# Antibody substitutions against a bacterial carrier domain-containing protein

The target is a bacterial carrier domain-containing protein: MNKQHVIDDLYLIMKDDMQLPHMDQFHANARLNQDLYLDSVQFLQLLLNLELKKGYNIPDDALSGEAFVSVDSLAEFLLSLQQEAV

The starting antibody Fv, numbered sequentially along each of its heavy and light chains, is: VH: QVQLQQSGPRLVRPSQTLSLTCAISGDSVSSTSVEWSWIRQSPSRGLEWLGRTYYRGSWYNDYAVSVKSRITVNPDTSRNQFTLQLNSVTPEDTALYYCARVTYGGGEVDQMFDYWGQGTLVTVSS VL: QSALTQPASVSGSPGQSITISCTGTSSLRRLMSFVSWYQQHPDKAPKVLLYRVSKRASGVSSRFSGSKSGNTASLTISGLQAEDQADYHCSSVNLEPVSVFGGGTKLTVL

A model of the two together, with the target as the first chain:
């Protein structure tokens, strides 16, 4: 698993499972709220779908203190969590 | 400076529709960076979120499960306001109703109810 | 019943610090990272104090602080003043309804 794989998973979940609007604006540097309009509820739904449908490991306390600004920064964070689980 | 001004009847008969309006100044109901919610407060249930409307290229709504079959929240862009309709009310719907804006801190995914209307006490009684 | 549990009341004397808790179930542990806190004086609308557990809203005194441990978020008011006497509500997100509130805590300043 590399960062581009995580970005691809984010795209598929957001577009296909969550049916979010504005997916034509999706790219690595897209800002989650300002460009993709992701709110706190949709963000939590995204994490849940990643766990249930893609098997990601996202510990409940891992979110504390993190700044989730862009697709790239979220993908980097998620990738780090999967490598720690091994 | 954002202000939310509520209006609507304060007495509603059982089985009728409760209708309230929240007029917005200092912001746009169609702003893509915020959401517009209705919340009510009663001694027995405290603060209870009811539903929201928001614009993200299209209009979207979400409603609390407890009222989902009876509630509608509508924007009105021409008057820069949004409304609550709650159908088939019972005395259990007696509450102080608030409208509120939801904002996101600094472009992050954090959300908070940062501006509230003055509240409208609605009594449902025969 | 609320998914967020607060004590019904707390009390303190001027100058002291007090803490108000907001506890979710274990299924809400992740959601507790998105807790916000509201102050409500009698006959007034709520006013936001904190969001994302510990970030102060604009114009809010540094006497108000927040923290989280596990399923429990906490609001701490230091240097307690008479005007702090109010109801305090916590809120977070919930996937089935979008937002939830705690039952509220009445703070009495003795």
């Amino acid at each position: 698993m590399n960062k581009q794989h995580v970005i691809d998973d984010l795209y598929l979940i957001m577009k296909d499972d969550m049916q979010l609007p504005h997916m034509d604006q999706f790219h690595a540097n897209a800002r989650l709220n300002q460009d993709l309009y992701l709110d706190s509820v949709q963000f939590l739904q995204l994490l849940l779908n990643l766990e249930l449908k893609k098997g990601y490991n996202i510990p409940d306390d891992a979110l504390s203190g993190e700044a989730f600004v862009s697709v790239d920064s979220l993908a980097e964070f998620l990738l780090s969590l999967q490598q720690e689980a091994v | 400076q954002v202000q939310l001004q509520q209006s609507g009847p304060r007495l509603v008969r059982p089985s009728q529709t409760l209708s309230l309006t929240c007029a917005i100044s200092g912001d746009s109901v169609s702003s893509t960076s915020v959401e517009w919610s209705w919340i009510r407060q009663s001694p027995s249930r405290g603060l209870e979120w009811l539903g929201r409307t928001y614009y993200r290229g299209s209009w979207y709504n979400d409603y609390a499960v407890s009222v989902k079959s009876r509630i509608t929240v509508n924007p009105d862009t021409s008057r820069n306001q949004f409304t609550l309709q709650l159908n088939s009310v019972t005395p259990e719907d007696t509450a102080l109703y608030y409208c509120a804006r939801v904002t996101y801190g600094g472009g992050e995914v954090d959300q908070m109810f940062d501006y509230w209307g003055q509240g409208t006490l609605v009594t449902v009684s025969s | 019943q609320s998914a967020l549990t607060q004590p019904a009341s707390v009390s303190g004397s001027p100058g002291q610090s007090i803490t108000i808790s907001c506890t979710g179930t274990s299924s809400l542990r992740r959601l507790m990272s998105f807790v916000s806190w509201y102050q409500q004086h009698p006959d007034k609308a709520p006013k936001v104090l904190l969001y994302r557990v510990s970030k102060r809203a604009s114009g809010v005194s540094s006497r108000f602080s927040g923290s989280k441990s596990g399923n429990t978020a906490s609001l701490t008011i230091s240097g307690l003043q008479a005007e702090d006497q109010a109801d305090y509500h916590c809120s977070s997100v919930n996937l089935e309804p979008v937002s939830v509130f705690g039952g509220g805590t009445k703070l009495t300043v003795l």

Every structure and effect on binding described here comes from computation rather than experiment.

## Heavy V to Y at position 109

The starting antibody has no reliable pose, so the contacts of heavy V109, in CDR-H3, are unknown. What does Y do here?

Predicted affinity decreases, and the parent sequence stays. The pose remains uncertain, leaving no contacts to explain the loss.

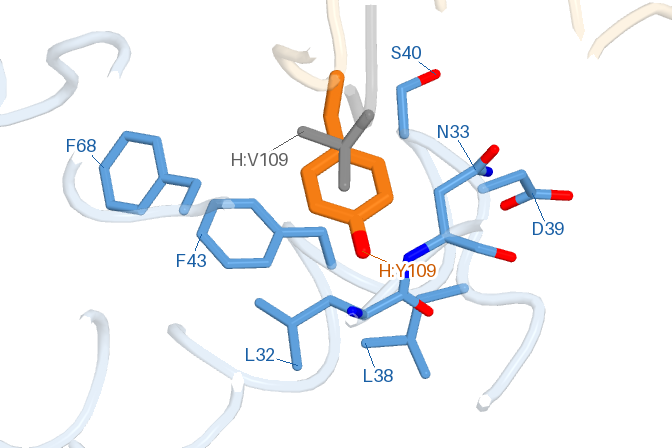
Heavy V (gray) to Y (orange) at position 109, with target residues including L32, S40 and F43 in blue. Throughout, dashed lines are the polar contacts of just the one model drawn; the description keeps to bonds found in a majority of the models.

## Light V to L at position 98

Light V98, in CDR-L3, also has no known partners. Does the slightly longer L matter?

Predicted affinity is essentially unchanged, and V stays. This candidate cannot be placed reliably on the target either.

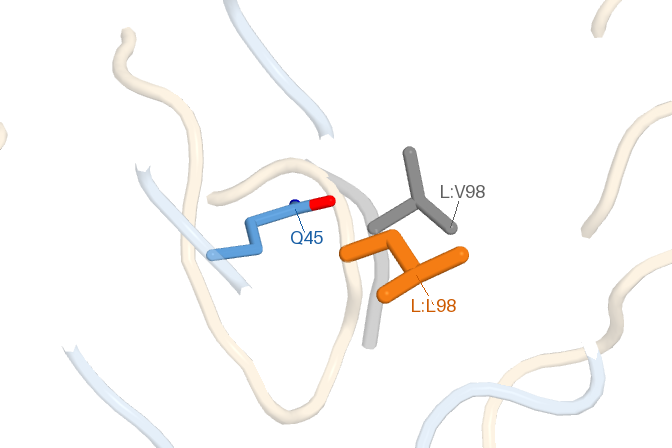
Light V to L at position 98 near target Q45, with the old binder overlaid on the new pose.

## Heavy R to Y at position 56

The contacts of heavy R56, in CDR-H2, are likewise unresolved. What follows from exchanging its charge for an aromatic ring?

The substitution is expected to hurt and is dropped. Without a dependable pose, the cause is unclear.

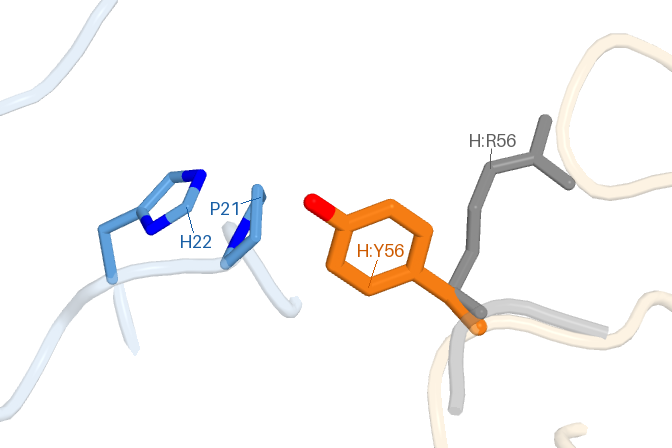
Heavy R to Y at position 56 near target P21 and H22, with the old binder overlaid on the new pose.

## Heavy E to T at position 108

Heavy E108 is an acidic CDR-H3 residue whose partners are unknown. How does the smaller, neutral T fare?

This candidate is predicted to bind more tightly and becomes the parent sequence. A credible pose emerges, with heavy T108 grazing target N33 and F68. Such light contact suggests that the benefit lies partly in removing a negative charge near an acidic target.

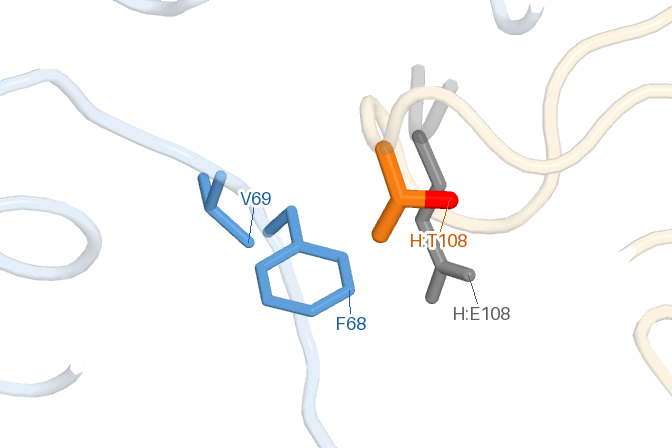
Heavy E to T at position 108, with target F68 and V69.

## Heavy Q to L at position 111

Heavy Q111, in CDR-H3, only brushes target S40. What happens when hydrophobic L replaces it?

Predicted affinity decreases sharply, so Q stays. The pose becomes uncertain; perhaps a branched, nonpolar side chain fits poorly beside polar target S40.

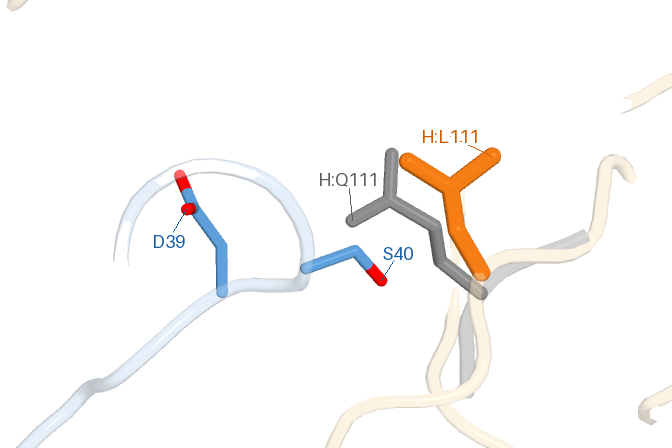
Heavy Q to L at position 111, with target D39 and S40.

## Heavy T to N at position 108

Heavy T108 lightly touches target N33 and F68. How does N, also neutral and polar, compare?

It is expected to reduce affinity, and T is retained. The antibody loses its well-defined placement. Neutrality alone seems insufficient, and a compact hydroxyl side chain may fit better than an amide.

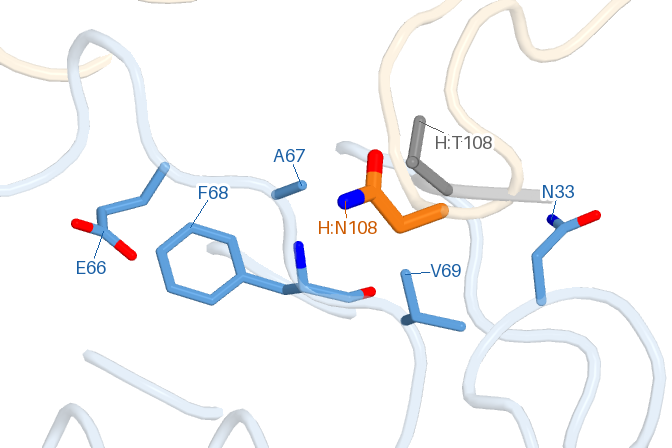
Heavy T to N at position 108, with target N33, A67 and F68.

## Heavy R to Y at position 56 and Q to P at position 111

Heavy R56 now rests against target Y37, while heavy Q111 skims target S40. What do Y and P do together?

Predicted binding holds about level, and neither is kept. Heavy Y56 still meets target Y37 and adds a hydrogen bond to target N33, while heavy P111 grazes target S40. Position 111 apparently need not be polar, although the two effects could offset each other.

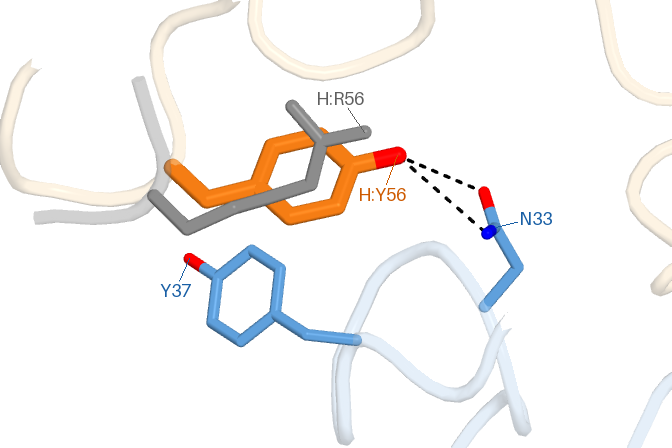
Heavy R to Y at position 56, with target N33 and Y37.

## Heavy Y to R at position 104 and light R to N at position 30

Heavy Y104, in CDR-H3, lies against target N33 and D39. Light R30, in CDR-L1, contacts target L44 and L63, forms salt bridges with target E51 and D60, and hydrogen-bonds to the target I58 backbone. What if they become R and N, respectively?

The candidate is predicted to bind far more weakly and is discarded. No reliable pose remains. Losing the reach and charge of light R30 is a plausible cause, but the heavy substitution may contribute.

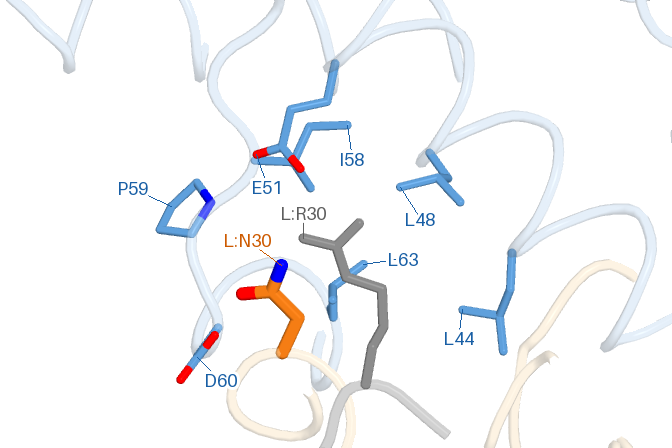
Light R to N at position 30, with target L44, E51, I58, D60 and L63.

## Heavy R to H at position 52 and R to Y at position 56

In CDR-H2, heavy R52 just reaches target D39, and heavy R56 leans on target Y37. How do H and Y perform in their places?

The pair is expected to hurt greatly, so the parent sequence stands. The new contacts cannot be trusted. Removing positive charge near target D39 may be costly, though heavy H52 is not tested alone.

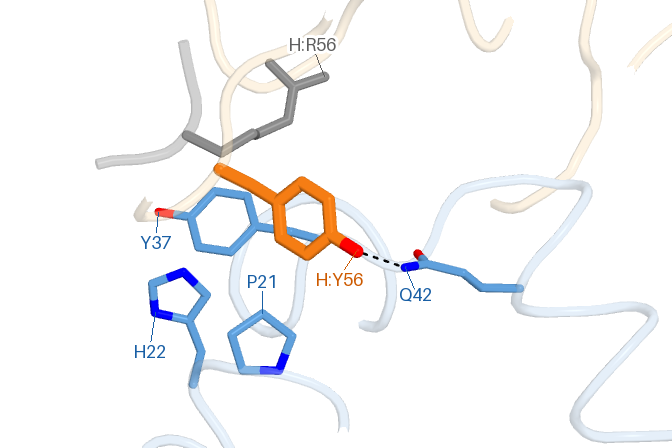
Heavy R to Y at position 56, with target P21, H22, Y37 and Q42.

## Heavy D to F at position 110

Heavy D110, in CDR-H3, has no consistent contact with the target. What does an aromatic F change?

Predicted affinity increases greatly, and F joins the parent sequence. Its ring packs against target A67 and F68. Heavy V109 shifts from target F68 to L32, heavy T108 settles against target A67, and heavy Q111 gains a backbone hydrogen bond to target S40. Replacing an unpartnered charge with a ring probably buries nonpolar surface and seats the whole loop better.

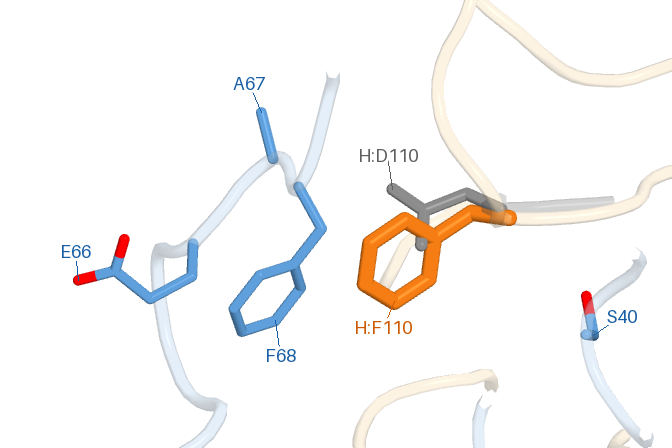
Heavy D to F at position 110, with target S40, E66, A67 and F68.

## Light P to T at position 97

Light P97, in CDR-L3, has no lasting target partner. What comes of the more flexible T?

Little change in affinity is predicted, and P stays. Light T97 also finds no partner, which may explain the indifference despite a few contact shifts elsewhere.

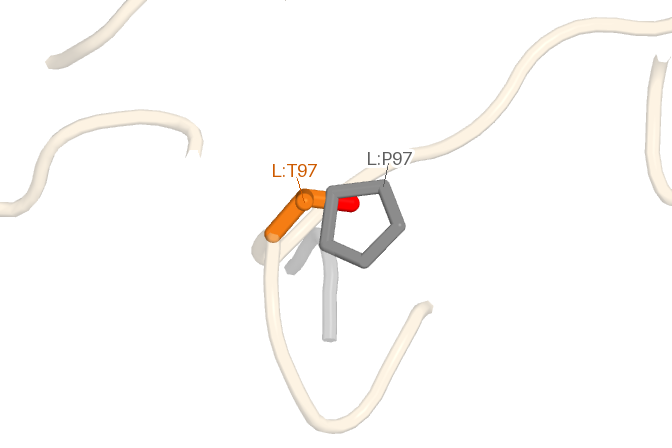
Light P to T at position 97, with no target residue close enough to show.

## Heavy Y to F at position 104 and T to S at position 108

Heavy Y104 contacts target N33 and D39, and heavy T108 contacts target A67. What if the first loses its hydroxyl and the second its methyl?

Predicted affinity stays similar, and the pair is not adopted. Heavy F104 keeps both partners, suggesting that the ring matters more than the hydroxyl. Heavy S108 only brushes target N33, A67 and F68, while heavy V109 and Q111 gain contacts with target S40 that may compensate.

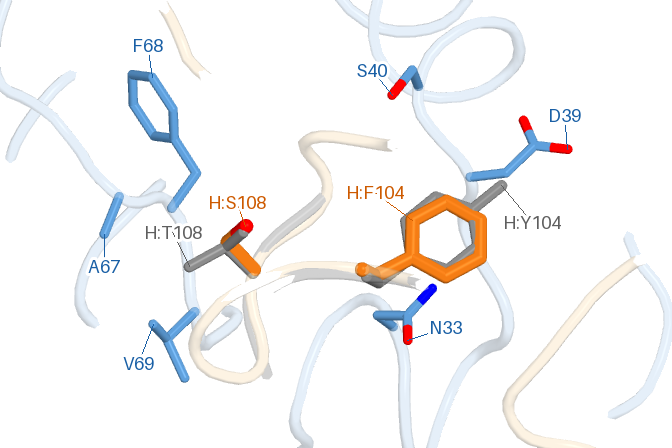
Heavy Y to F at position 104 and T to S at position 108, with target N33, D39, A67 and F68.

## Light R to Y at position 30 and L to A at position 31

Light R30 pairs with target E51 and D60 and touches target L44, I58 and L63. Light L31 also rests on target L44. How do Y and A, respectively, compare?

Together they are expected to enhance affinity, and both enter the parent sequence. Light Y30 packs against target L47, L48, I58, D60 and L63, hydrogen-bonding to E51 and the I58 backbone. Light A31 scarcely reaches target L44. Light R29 gains packing with target L48 and E51 but loses its salt bridge to target D61.

A ring tipped with a hydroxyl seems suited to this hydrophobic patch with acidic edges, and the smaller neighbor may make room. Neither substitution can take sole credit.

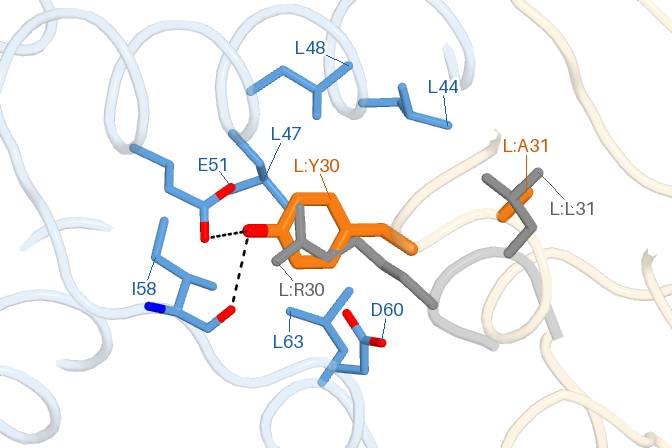
Light R to Y at position 30 and L to A at position 31, with target L44, L47, L48, E51 and I58.

## Light N to S at position 94

Light N94, in CDR-L3, makes glancing contact with target V41. Does shortening it to S matter?

The predicted effect is neutral, so N remains. Light S94 touches target V41 just as faintly, suggesting that neither side chain contributes much.

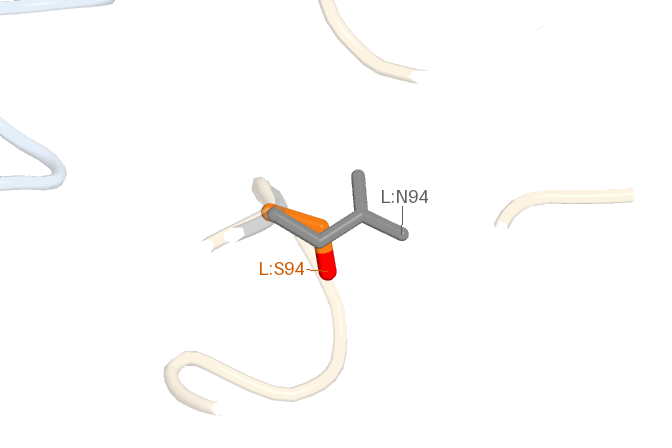
Light N to S at position 94, with no target residue close enough to show.

## Light R to K at position 29 and R to E at position 52

Light R29 lies along target L48, forms salt bridges with target E51 and D60, and hydrogen-bonds to the target I58 backbone. Light R52, in CDR-L2, contacts target A67. What results from K at the first site and E at the second?

The candidate is predicted to bind about as tightly and is set aside. Light K29 retains only its packing and salt bridge with target E51. New hydrogen bonds, from light E52 to the target G65 backbone and from light S33 to target D60, may balance the losses.

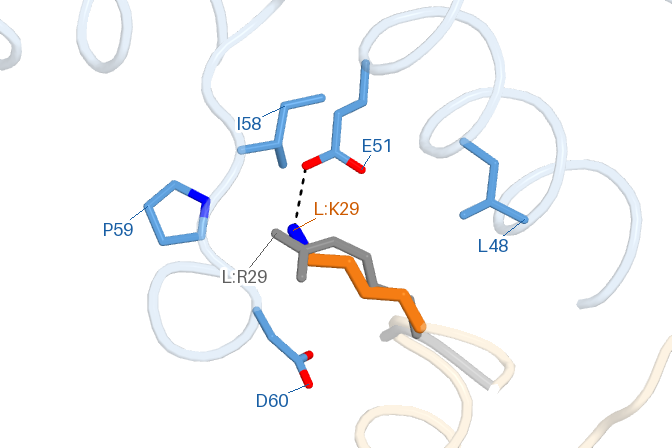
Light R to K at position 29, with target L48, E51, I58 and D60.

## Heavy Y to H at position 60

Heavy Y60, in CDR-H2, skims target P21 and H22. What does the smaller H ring do?

Predicted affinity hardly moves, and Y stays. Heavy H60 makes no persistent contact, so this edge is probably dispensable. Elsewhere, light K68 replaces light R29 in the salt bridge to target D60.

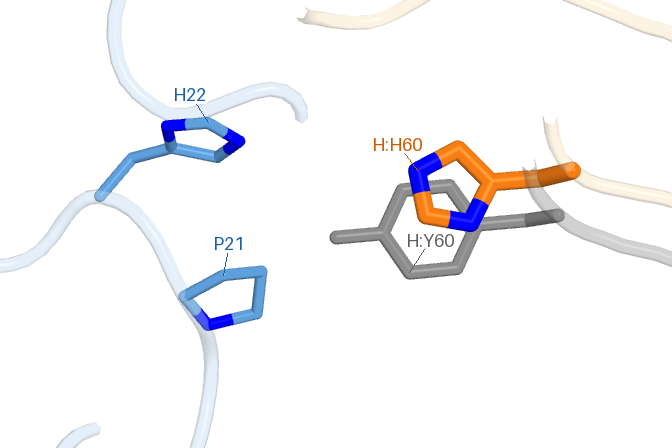
Heavy Y to H at position 60, with target P21 and H22.

## Heavy V to F at position 109 and light R to E at position 52

Heavy V109 sits against target L32 and F43, with a backbone hydrogen bond to target S40. Light R52 touches target A67. How do F and E, respectively, fare?

They are expected to reduce affinity substantially, and neither is kept. Heavy F109 preserves those contacts and adds target L38, D39 and F68. Light E52 hydrogen-bonds to the target G65 backbone but approaches the like charge of target E66.

Light E52 is tolerated alongside light K29, and heavy Y109 is also unfavorable, which points toward excess bulk at heavy position 109. Charge repulsion could still contribute.

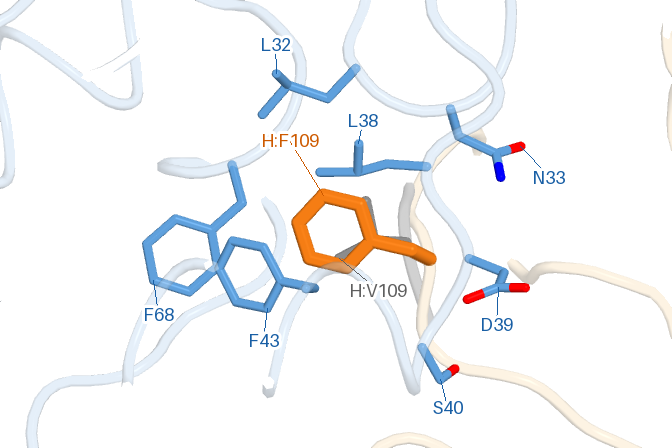
Heavy V to F at position 109, with target L32, L38, D39, F43 and F68.

## What this target wants from a binder

The best design carries heavy E to T at position 108 and D to F at position 110, plus light R to Y at position 30 and L to A at position 31. It has a confidently modelled interface and is predicted to bind far more tightly than the start.

Its sequence is: VH: QVQLQQSGPRLVRPSQTLSLTCAISGDSVSSTSVEWSWIRQSPSRGLEWLGRTYYRGSWYNDYAVSVKSRITVNPDTSRNQFTLQLNSVTPEDTALYYCARVTYGGGTVFQMFDYWGQGTLVTVSS VL: QSALTQPASVSGSPGQSITISCTGTSSLRYAMSFVSWYQQHPDKAPKVLLYRVSKRASGVSSRFSGSKSGNTASLTISGLQAEDQADYHCSSVNLEPVSVFGGGTKLTVL

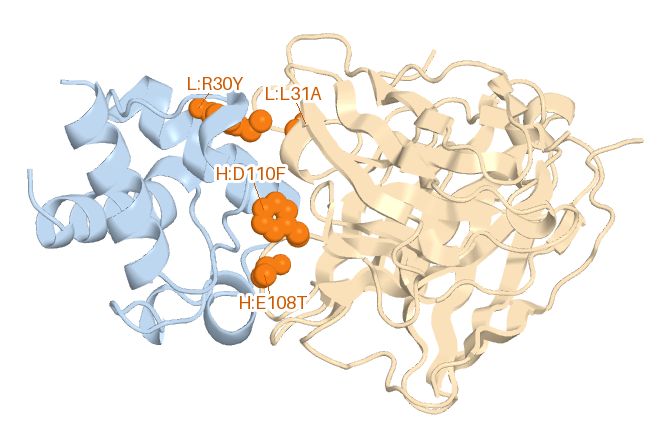
The final complex, with the target pale blue, the binder pale orange and side chains that differ from the start as orange spheres.

The predictions favor an interface carried mainly by CDR-H3 and CDR-L1. On the heavy chain, they favor a ring at 104, a small hydroxyl side chain at 108, compact V at 109 against target L32 and F43, and F at 110 against target A67 and F68. Backbone hydrogen bonds tie this loop to target S40. On the light chain, they favor Y30 paired with small A31 at the patch around target L47, L48 and I58, with a positive residue at light position 29 near target E51.

The predictions argue against acidic residues at heavy 108 and 110, N at heavy 108, large rings at heavy 109 and L at heavy 111. More tentatively, they favor keeping heavy R52, which forms a salt bridge with target D39 in the final model.